# A helical minibinder against deoxyhypusine monooxygenase

Deoxyhypusine monooxygenase is the enzyme that completes the synthesis of hypusine on the translation factor eIF5A. The site considered here, on a portion of the vertebrate protein, was a largely helical surface that mixed nonpolar and charged side chains.

Target sequence: MVTEQEVEAVGRTLVDPQQPLQARFRALFTLRGLGGPGAITWISQAFGDDSALLKHELAYCLGQMQDSRAIPVLLDVLRDTRQEPMVRHEAGEALGAIGNPEVLEVLKQYSTDPVIEVTNA

Starting binder, 68 residues: MTSMQRDIIELVDPLVEEFQEEVRQAGIDPKSAGGKAIIKALATEWIDNFSPHLKRNLKALLDARLAQ

Backbone model:
């Protein structure tokens, strides 16, 4: 099984803007597959990146992981009006995919936000 | 061109180059039909990790890149 040191090495690649983008995406998909609180922590830190493409896929992967420990960072992204609209939208989709009842009530508040609500019924 | 579109294009070229080198080291011409098919299979496995919209965009760019 993977050690915390190995998770850290992968996480440090993900968060390093000087790494080639394909290497950063490989790190992301590795962390998604590993799961656990360490992977969530490293993915969470990457939302400070300048790449909207990377940040969009961070949110997508967190939704796929189905781990409620991702909820705080996804809510922070959803609420941050300085984040790109596509990134905020995907954070909302990821929160819906995780499906915690208290979170779904928060998402109802954002169903009328034109920046976030593109495909919500 | 948006930064997102630039990032998408910048993903495909290094991916193809990496698999072209792997195919060549195995003794296969990466420009041959067989070489391109192997490169496409390897790259597609990686691309399949992306969200549905980006996956479609990346696959279209991969096909265009290999057609050159």
């Amino acid at each position: 099984m993977v050690t915390e040191q190995e998770v850290e090495a992968v996480g440090r690649t993900l968060v390093d803007p000087q790494q080639p983008l394909q290497a950063r995406f490989r790190a992301l998909f590795t962390l998604r597959g590993l799961g656990g609180p360490g992977a969530i922590t490293w993915i969470s830190q990457a939302f400070g990146d300048d790449s909207a493409l990377l940040k969009h896929e961070l949110a997508y992967c967190l939704g796929q992981m189905q781990d409620s420990r991702a909820i705080p960072v996804l809510l922070d992204v959803l609420r941050d009006t300085r984040q790109e609209p596509m990134v905020r939208h995907e954070a909302g989709e990821a929160l819906g995919a995780i499906g915690n009842p208290e979170v779904l009530e928060v998402l109802k508040q954002y169903s009328t936000d034109p920046v976030i609500e593109v495909t919500n019924a | 061109m948006t930064s997102m579109q630039r990032d998408i294009i910048e993903l495909v070229d290094p991916l193809v180059e990496e698999f072209q080198e792997e195919v060549r080291q195995a003794g296969i011409d990466p420009k041959s039909a067989g070489g391109k098919a192997i490169i496409k299979a390897l790259a597609t496995e990686w691309i399949d990790n992306f969200s549905p919209h980006l996956k479609r965009n990346l696959k279209a760019l991969l096909d265009a890149r290999l057609a050159q």

The binder's first helix lay along target L21, Q22, F25, L53 and M86 and formed a salt bridge with R26. Its second helix, the following loop and the start of its third helix extended the interface over target F29, R32, E57 and Y60.

All structures and all effects on binding were computed, not measured. Each mutant was made from the best design so far and compared with it, and every replacement refers to a binder position.

## The first helix and the loop

The first mutant combined D7L, in the first helix, with F50M, in the loop, and its predicted binding was weaker. Binder D7 had hydrogen-bonded to target S51 while resting against L21 and L53. Leucine, whose side chain cannot hydrogen-bond, kept only the L53 contact, and binder M4 lost its own contact with that residue. Methionine at position 50 still reached target F25, F29 and E57, but offered a flexible chain in place of a flat ring. Either replacement could have caused the decline, and neither was kept.

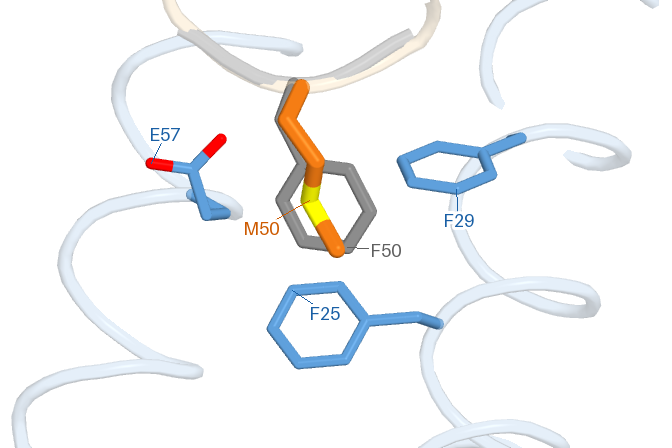
F50M beside target F25, F29 and E57, with the old side chain in gray, the new one in orange and target residues in blue. Here and below, any dashes link polar atoms that lie close in one sampled model; the discussion ignores those that don't recur across predictions.

Two adjacent loop replacements, F50Y and S51M, were together predicted to be very harmful. In the starting design, binder F50 sat against target F25, F29 and E57, while binder S51 touched target Y60 and hydrogen-bonded to E57 through both backbone and side chain. The mutant could not be placed reliably on the target, so its contacts were unknown. Losing the serine hydroxyl, or adding bulk to a closely fitted loop, may have disrupted the arrangement.

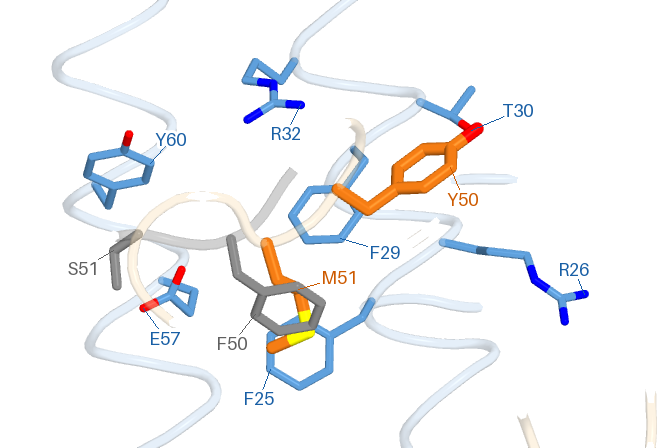
F50Y and S51M, laid onto the earlier design's pose, near target F25, F29, E57 and Y60.

## The second helix and its surroundings

With W46Q, in the second helix, predicted binding was stronger. The tryptophan had spread across target Q22, F25 and R26, and glutamine exchanged those contacts for a hydrogen bond to R26. The large ring may have been an awkward fit beside the arginine, although the contacts alone did not establish this. Broader contact, in any case, had not meant a better prediction. This mutant became the best design so far.

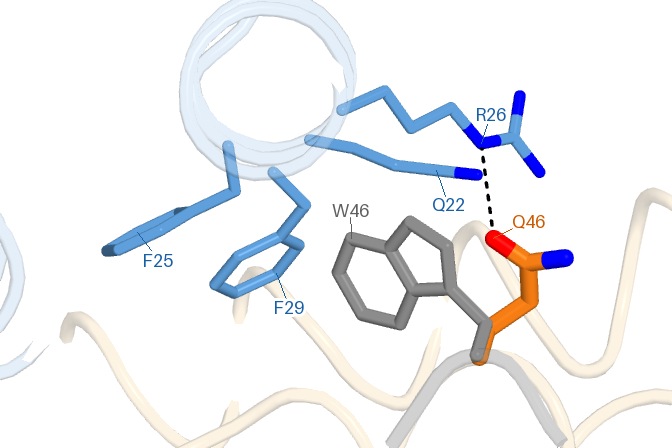
W46Q with target Q22, F25, R26 and F29.

The single loop replacement F50H was predicted to be harmful. Histidine stayed against target F25 and F29 and formed a hydrogen bond to E57, which phenylalanine had simply rested against. The new bond apparently did not repay the cost of burying a smaller, more polar ring beside the target's phenylalanines. F50 was retained.

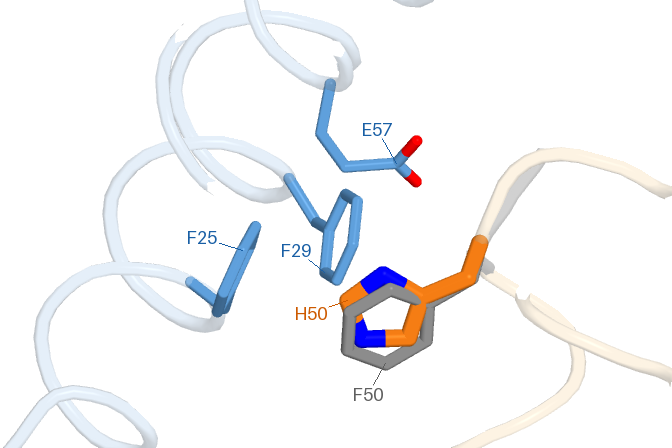
F50H with target F25, F29 and E57.

Pairing L15F, in the first helix, with N49D, at the end of the second, gave much weaker predicted binding. Binder L15 had grazed target Q22 and R26, and phenylalanine settled more firmly against Q22. Aspartate at position 49 preserved the contact with target F29 and the backbone hydrogen bond to R32, and turned the side-chain hydrogen bond to R32 into a salt bridge. These seemingly favorable contacts did not explain the loss. Crowding by the ring and the cost of stripping water from a new charge were both possibilities.

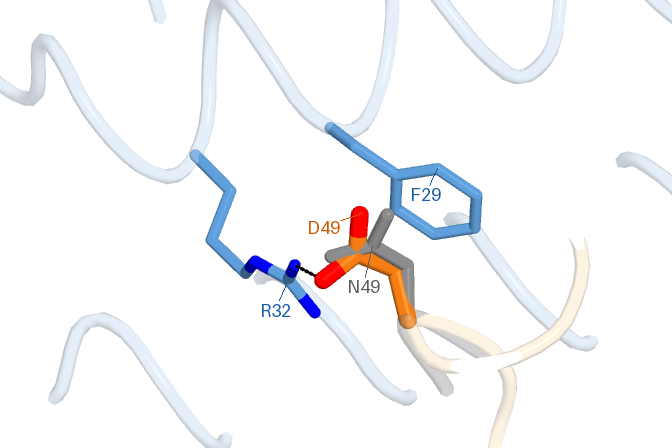
N49D with target F29 and R32.

Q46V, in the second helix, was predicted to be harmless but brought no gain. Valine traded the hydrogen bond to target R26 for nonpolar contact with the same residue. Arginine can accept either partner, having a charged tip on a hydrocarbon stem. The result suggested that the benefit of W46Q owed more to removing tryptophan than to the hydrogen bond. Q46 stayed.

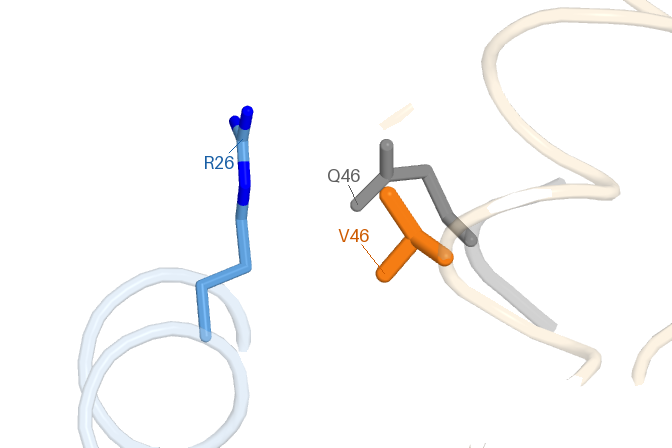
Q46V with target R26.

## The amino-terminal end and the third helix

S3K and D7Q, both early in the first helix, were predicted to be helpful as a pair. Binder S3 had made no lasting contact, whereas lysine just reached target D50. Glutamine at position 7 kept the hydrogen bond to target S51 and the contact with L21, but no longer leaned on L53. Both replacements made this end of the binder more positive, which plausibly suited the acidic D50, though their contributions could not be separated. Both were carried forward with Q46.

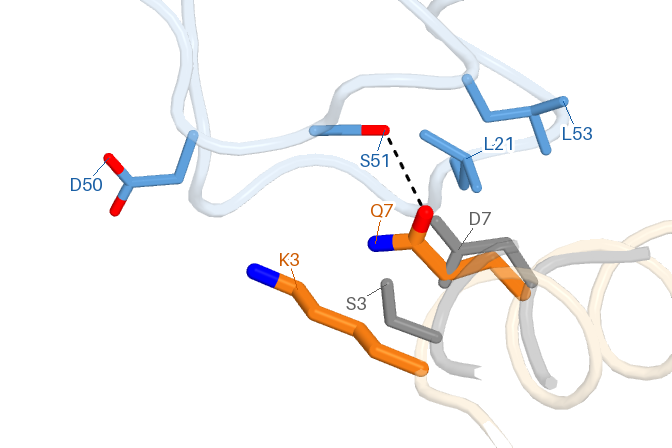
S3K and D7Q with target L21, D50, S51 and L53.

In the same stretch of helix, K3Y with M4I weakened predicted binding. Tyrosine lost the lysine's light touch on target D50. Isoleucine maintained the methionine's contact with target M86, and binder Q7 gained contact with target L53. Removing a positive charge near D50 was a reasonable explanation, but a branched side chain at position 4 might also have fitted less well.

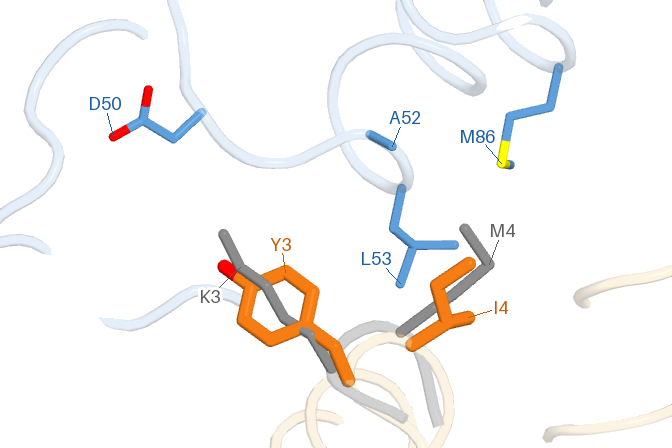
K3Y and M4I with target D50, A52, L53 and M86.

A mutant carrying Q7D and the third-helix replacement H53I was predicted to bind much more weakly. Aspartate lay against target L21 and L53 but lacked the glutamine's hydrogen bond to target S51, and it returned a negative charge to the region facing D50. Aspartate had made that bond in the starting design, so its loss seemed to depend on context. Neither histidine nor isoleucine at binder position 53 made steady contact with the target, so any effect there was probably indirect.

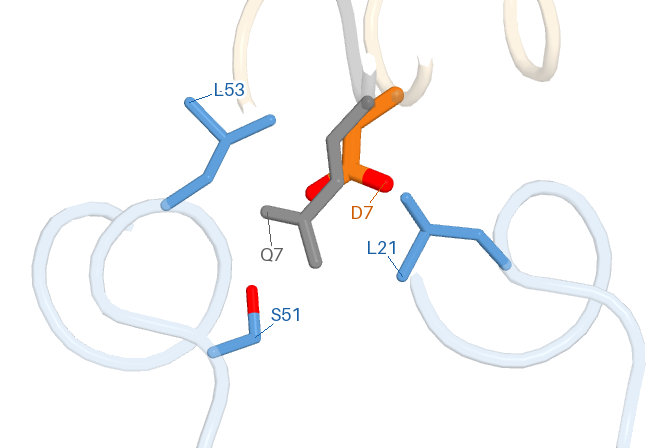
Q7D with target L21, S51 and L53.

When M4I and H53I were combined, the pair was predicted to be harmful. Isoleucine at position 4 only brushed target M86, where methionine had made firm contact. Binder I8 lost its contact with target L53 as binder Q7 gained one, and binder position 53 again stayed clear of the target. Looser nonpolar packing may have been responsible, but neither replacement was tested alone.

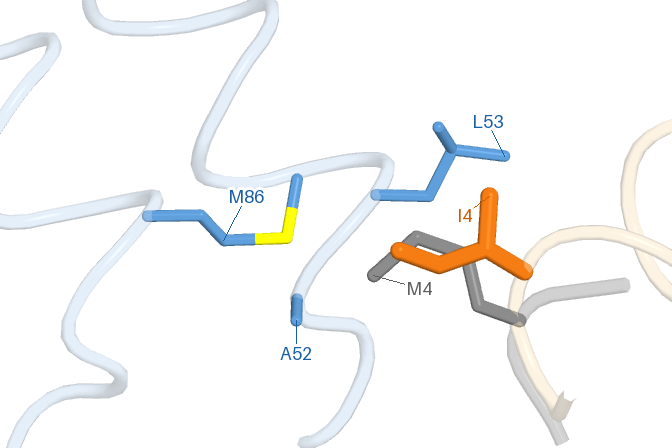
M4I with target A52, L53 and M86.

M4L and I8E, a turn apart in the first helix, led to weaker predicted binding. Leucine at position 4 met target L53 instead of M86, and binder Q7 also came against L53. Glutamate at position 8 made no stable contact, whereas isoleucine had covered that same target leucine. A carboxylate is a poor partner for a hydrocarbon surface, and the shifted neighbors apparently did not make up for what was lost at L53 and M86.

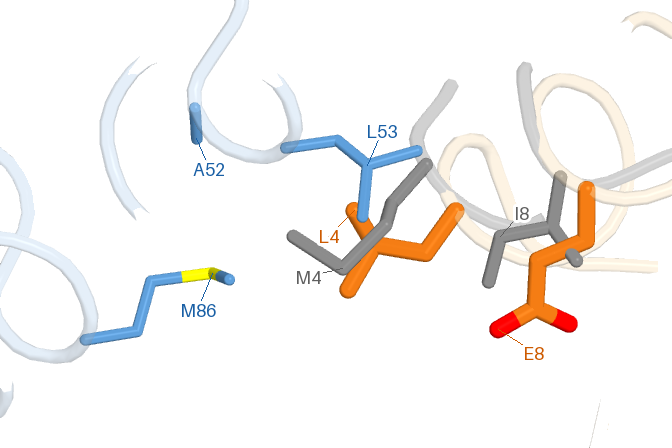
M4L and I8E with target A52, L53 and M86.

Q7E together with H53V left predicted binding about the same, and the pair was not adopted. Glutamate retained the contact with target L21 and the hydrogen bond to target S51, and added contact with L53. The new valine grazed target H56. Elsewhere, binder K3 gained a hydrogen bond to the backbone of target D50, while binder L15 lost contact with target Q22. A negative charge at position 7 was therefore tolerated in this setting, and charge alone seemed unlikely to explain the Q7D mutant. The longer reach shared by glutamine and glutamate may have mattered.

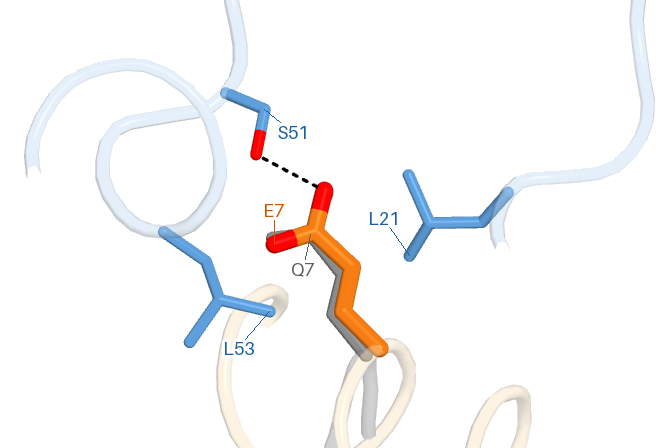
Q7E with target L21, S51 and L53.

## The loop and its flanking helices

N49M and F50D, where the second helix met the loop, were predicted to be severely harmful. Binder N49 had hydrogen-bonded to target R32 and touched F29, and binder F50 had covered target F25 and F29. No dependable bound arrangement emerged for the mutant. On chemical grounds, methionine could not replace the amide's hydrogen bond, and aspartate would have brought a charge to the aromatic patch, close to the like charge of target E57.

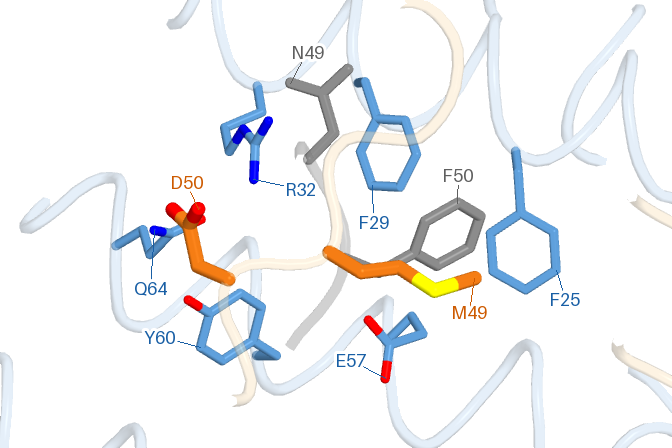
N49M and F50D, laid onto the earlier design's pose, near target F25, F29, R32 and E57.

Q46V was tried again, now alongside K3 and Q7, and made no appreciable difference to predicted binding. In this design the glutamine only skimmed target R26, while valine rested against it. The closer contact brought no evident benefit, and Q46 remained.

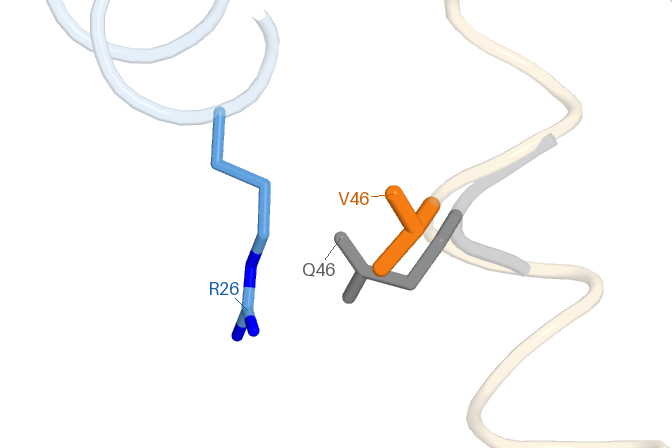
Q46V beside target R26.

Near the start of the third helix, L54I was predicted to be harmless. Leucine had touched target L53 and E57, and isoleucine kept only L53. The first helix adjusted as well: binder M4 reached target A52 and H56, and binder Q7 left target L21 and gained a hydrogen bond to the backbone of L53. Gains and losses may have balanced in this exchange between nonpolar isomers. L54 was kept.

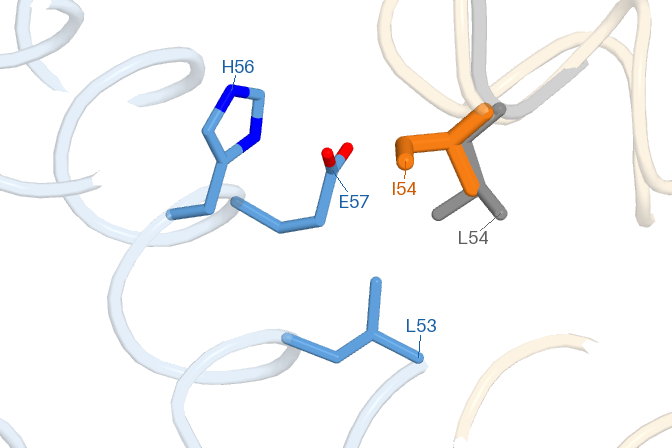
L54I with target L53, H56 and E57.

K3R in the first helix, combined with N49S in the second, made predicted binding weaker. Arginine engaged target D50 more closely than lysine had, hydrogen-bonding to its backbone, and binder P14 settled against target Q22. Serine preserved the contact with target F29 and the backbone hydrogen bond to R32, but lost the side-chain bond that asparagine had made to R32. The shorter serine was thus the likelier cause, although the mutant did not isolate it.

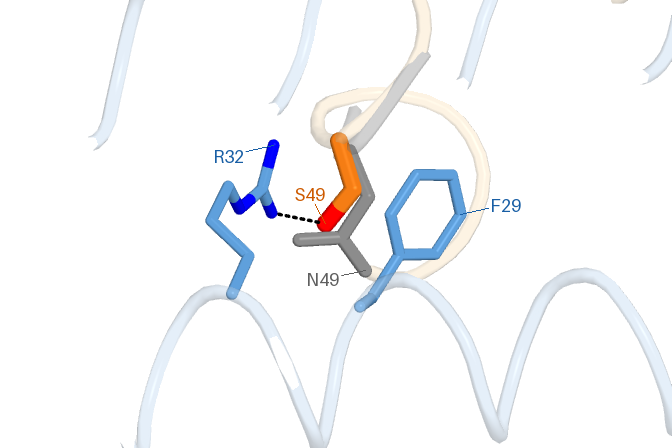
N49S with target F29 and R32.

## The surface facing target Q22 and R26

With P14G and F19Y, both in the first helix, predicted binding was much stronger. Proline had made only glancing contact with target Q22, whereas glycine formed a backbone hydrogen bond to it. Tyrosine lightly touched target R26, where phenylalanine had had no steady partner, and binder E10 gained contact with target L21. Proline lacks a backbone amide hydrogen and tends to bend a helix, so its removal may have let this one seat better, though the tyrosine could also have contributed. Both replacements entered the best design so far.

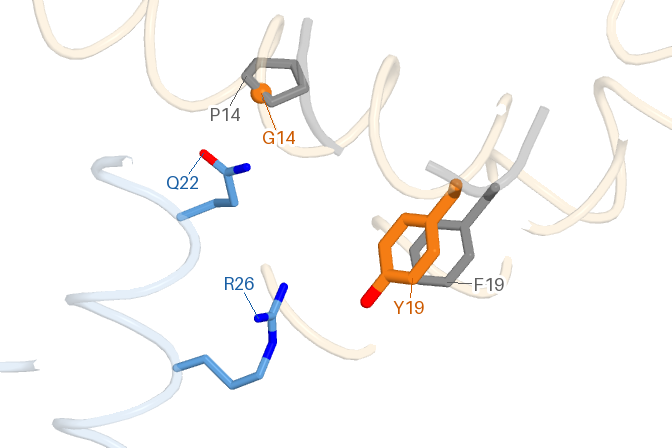
P14G and F19Y with target Q22 and R26.

On this new background, Q46V left predicted binding essentially unchanged. Glutamine had brushed target R26 and F29, and valine sat against R26. Hydrogen bonds also appeared from binder E18 to target Q22 and from binder Y19 to target R26, without a net advantage. Valine was not carried forward.

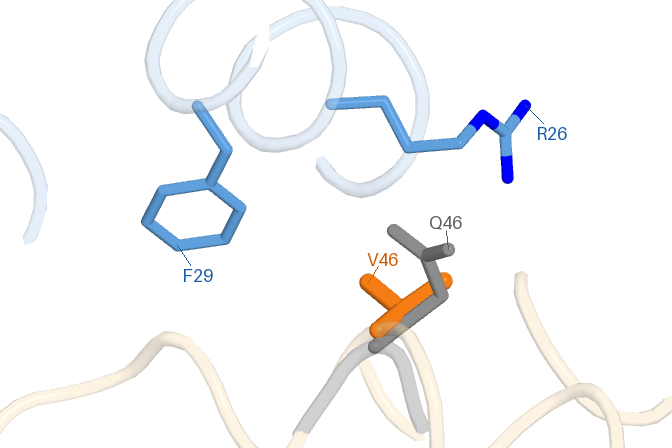
Q46V with target R26 and F29.

## The interface as a whole

The best design overall carried S3K, D7Q, P14G, F19Y and W46Q, and its predicted binding was much stronger than that of the starting design.

Final sequence: MTKMQRQIIELVDGLVEEYQEEVRQAGIDPKSAGGKAIIKALATEQIDNFSPHLKRNLKALLDARLAQ

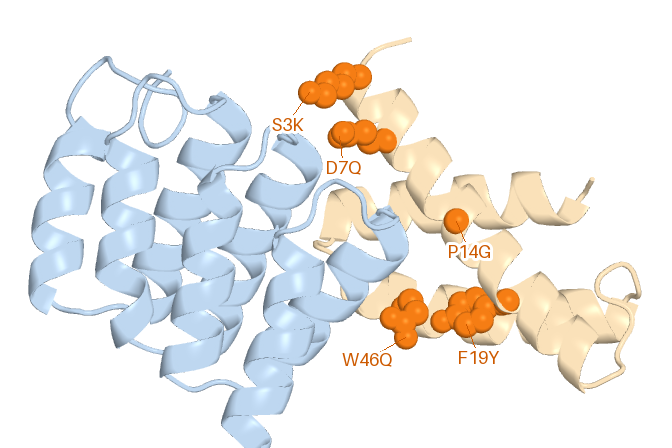
The whole final complex, with the target in pale blue, the binder in pale orange and the side chains that differ from the start as orange spheres.

The predictions favored a binder that met the target's aromatic patch with a nonpolar ring flanked by neutral hydrogen-bonding groups. Binder F50 covered target F25 and F29, binder N49 bonded to target R32, and binder S51 bonded to target E57. Every mutant that altered this segment was predicted to bind more weakly, although only position 50 was tested alone. Nonpolar side chains extended the modelled interface, with binder M4 on target M86, binder I8 and L54 on target L53, and isoleucine an acceptable alternative at position 54. Binder L11 on target L21, Q22 and F25, binder P52 on target Y60, and the salt bridge from binder E18 to target R26 were present in both the starting and final designs, but these residues were never varied.

Along the first helix, the predictions favored lysine at position 3, which formed a salt bridge with target D50 in the final model, together with a polar side chain at position 7 that reached target S51. They also favored the pairing of glycine at 14 with tyrosine at 19. At position 46, glutamine was preferred to tryptophan, and valine served about as well as glutamine. The changes to avoid were a polar or charged residue at 50 and, on the evidence of paired replacements only, a charge at 8, a bulky side chain at 51 and the loss of asparagine at 49.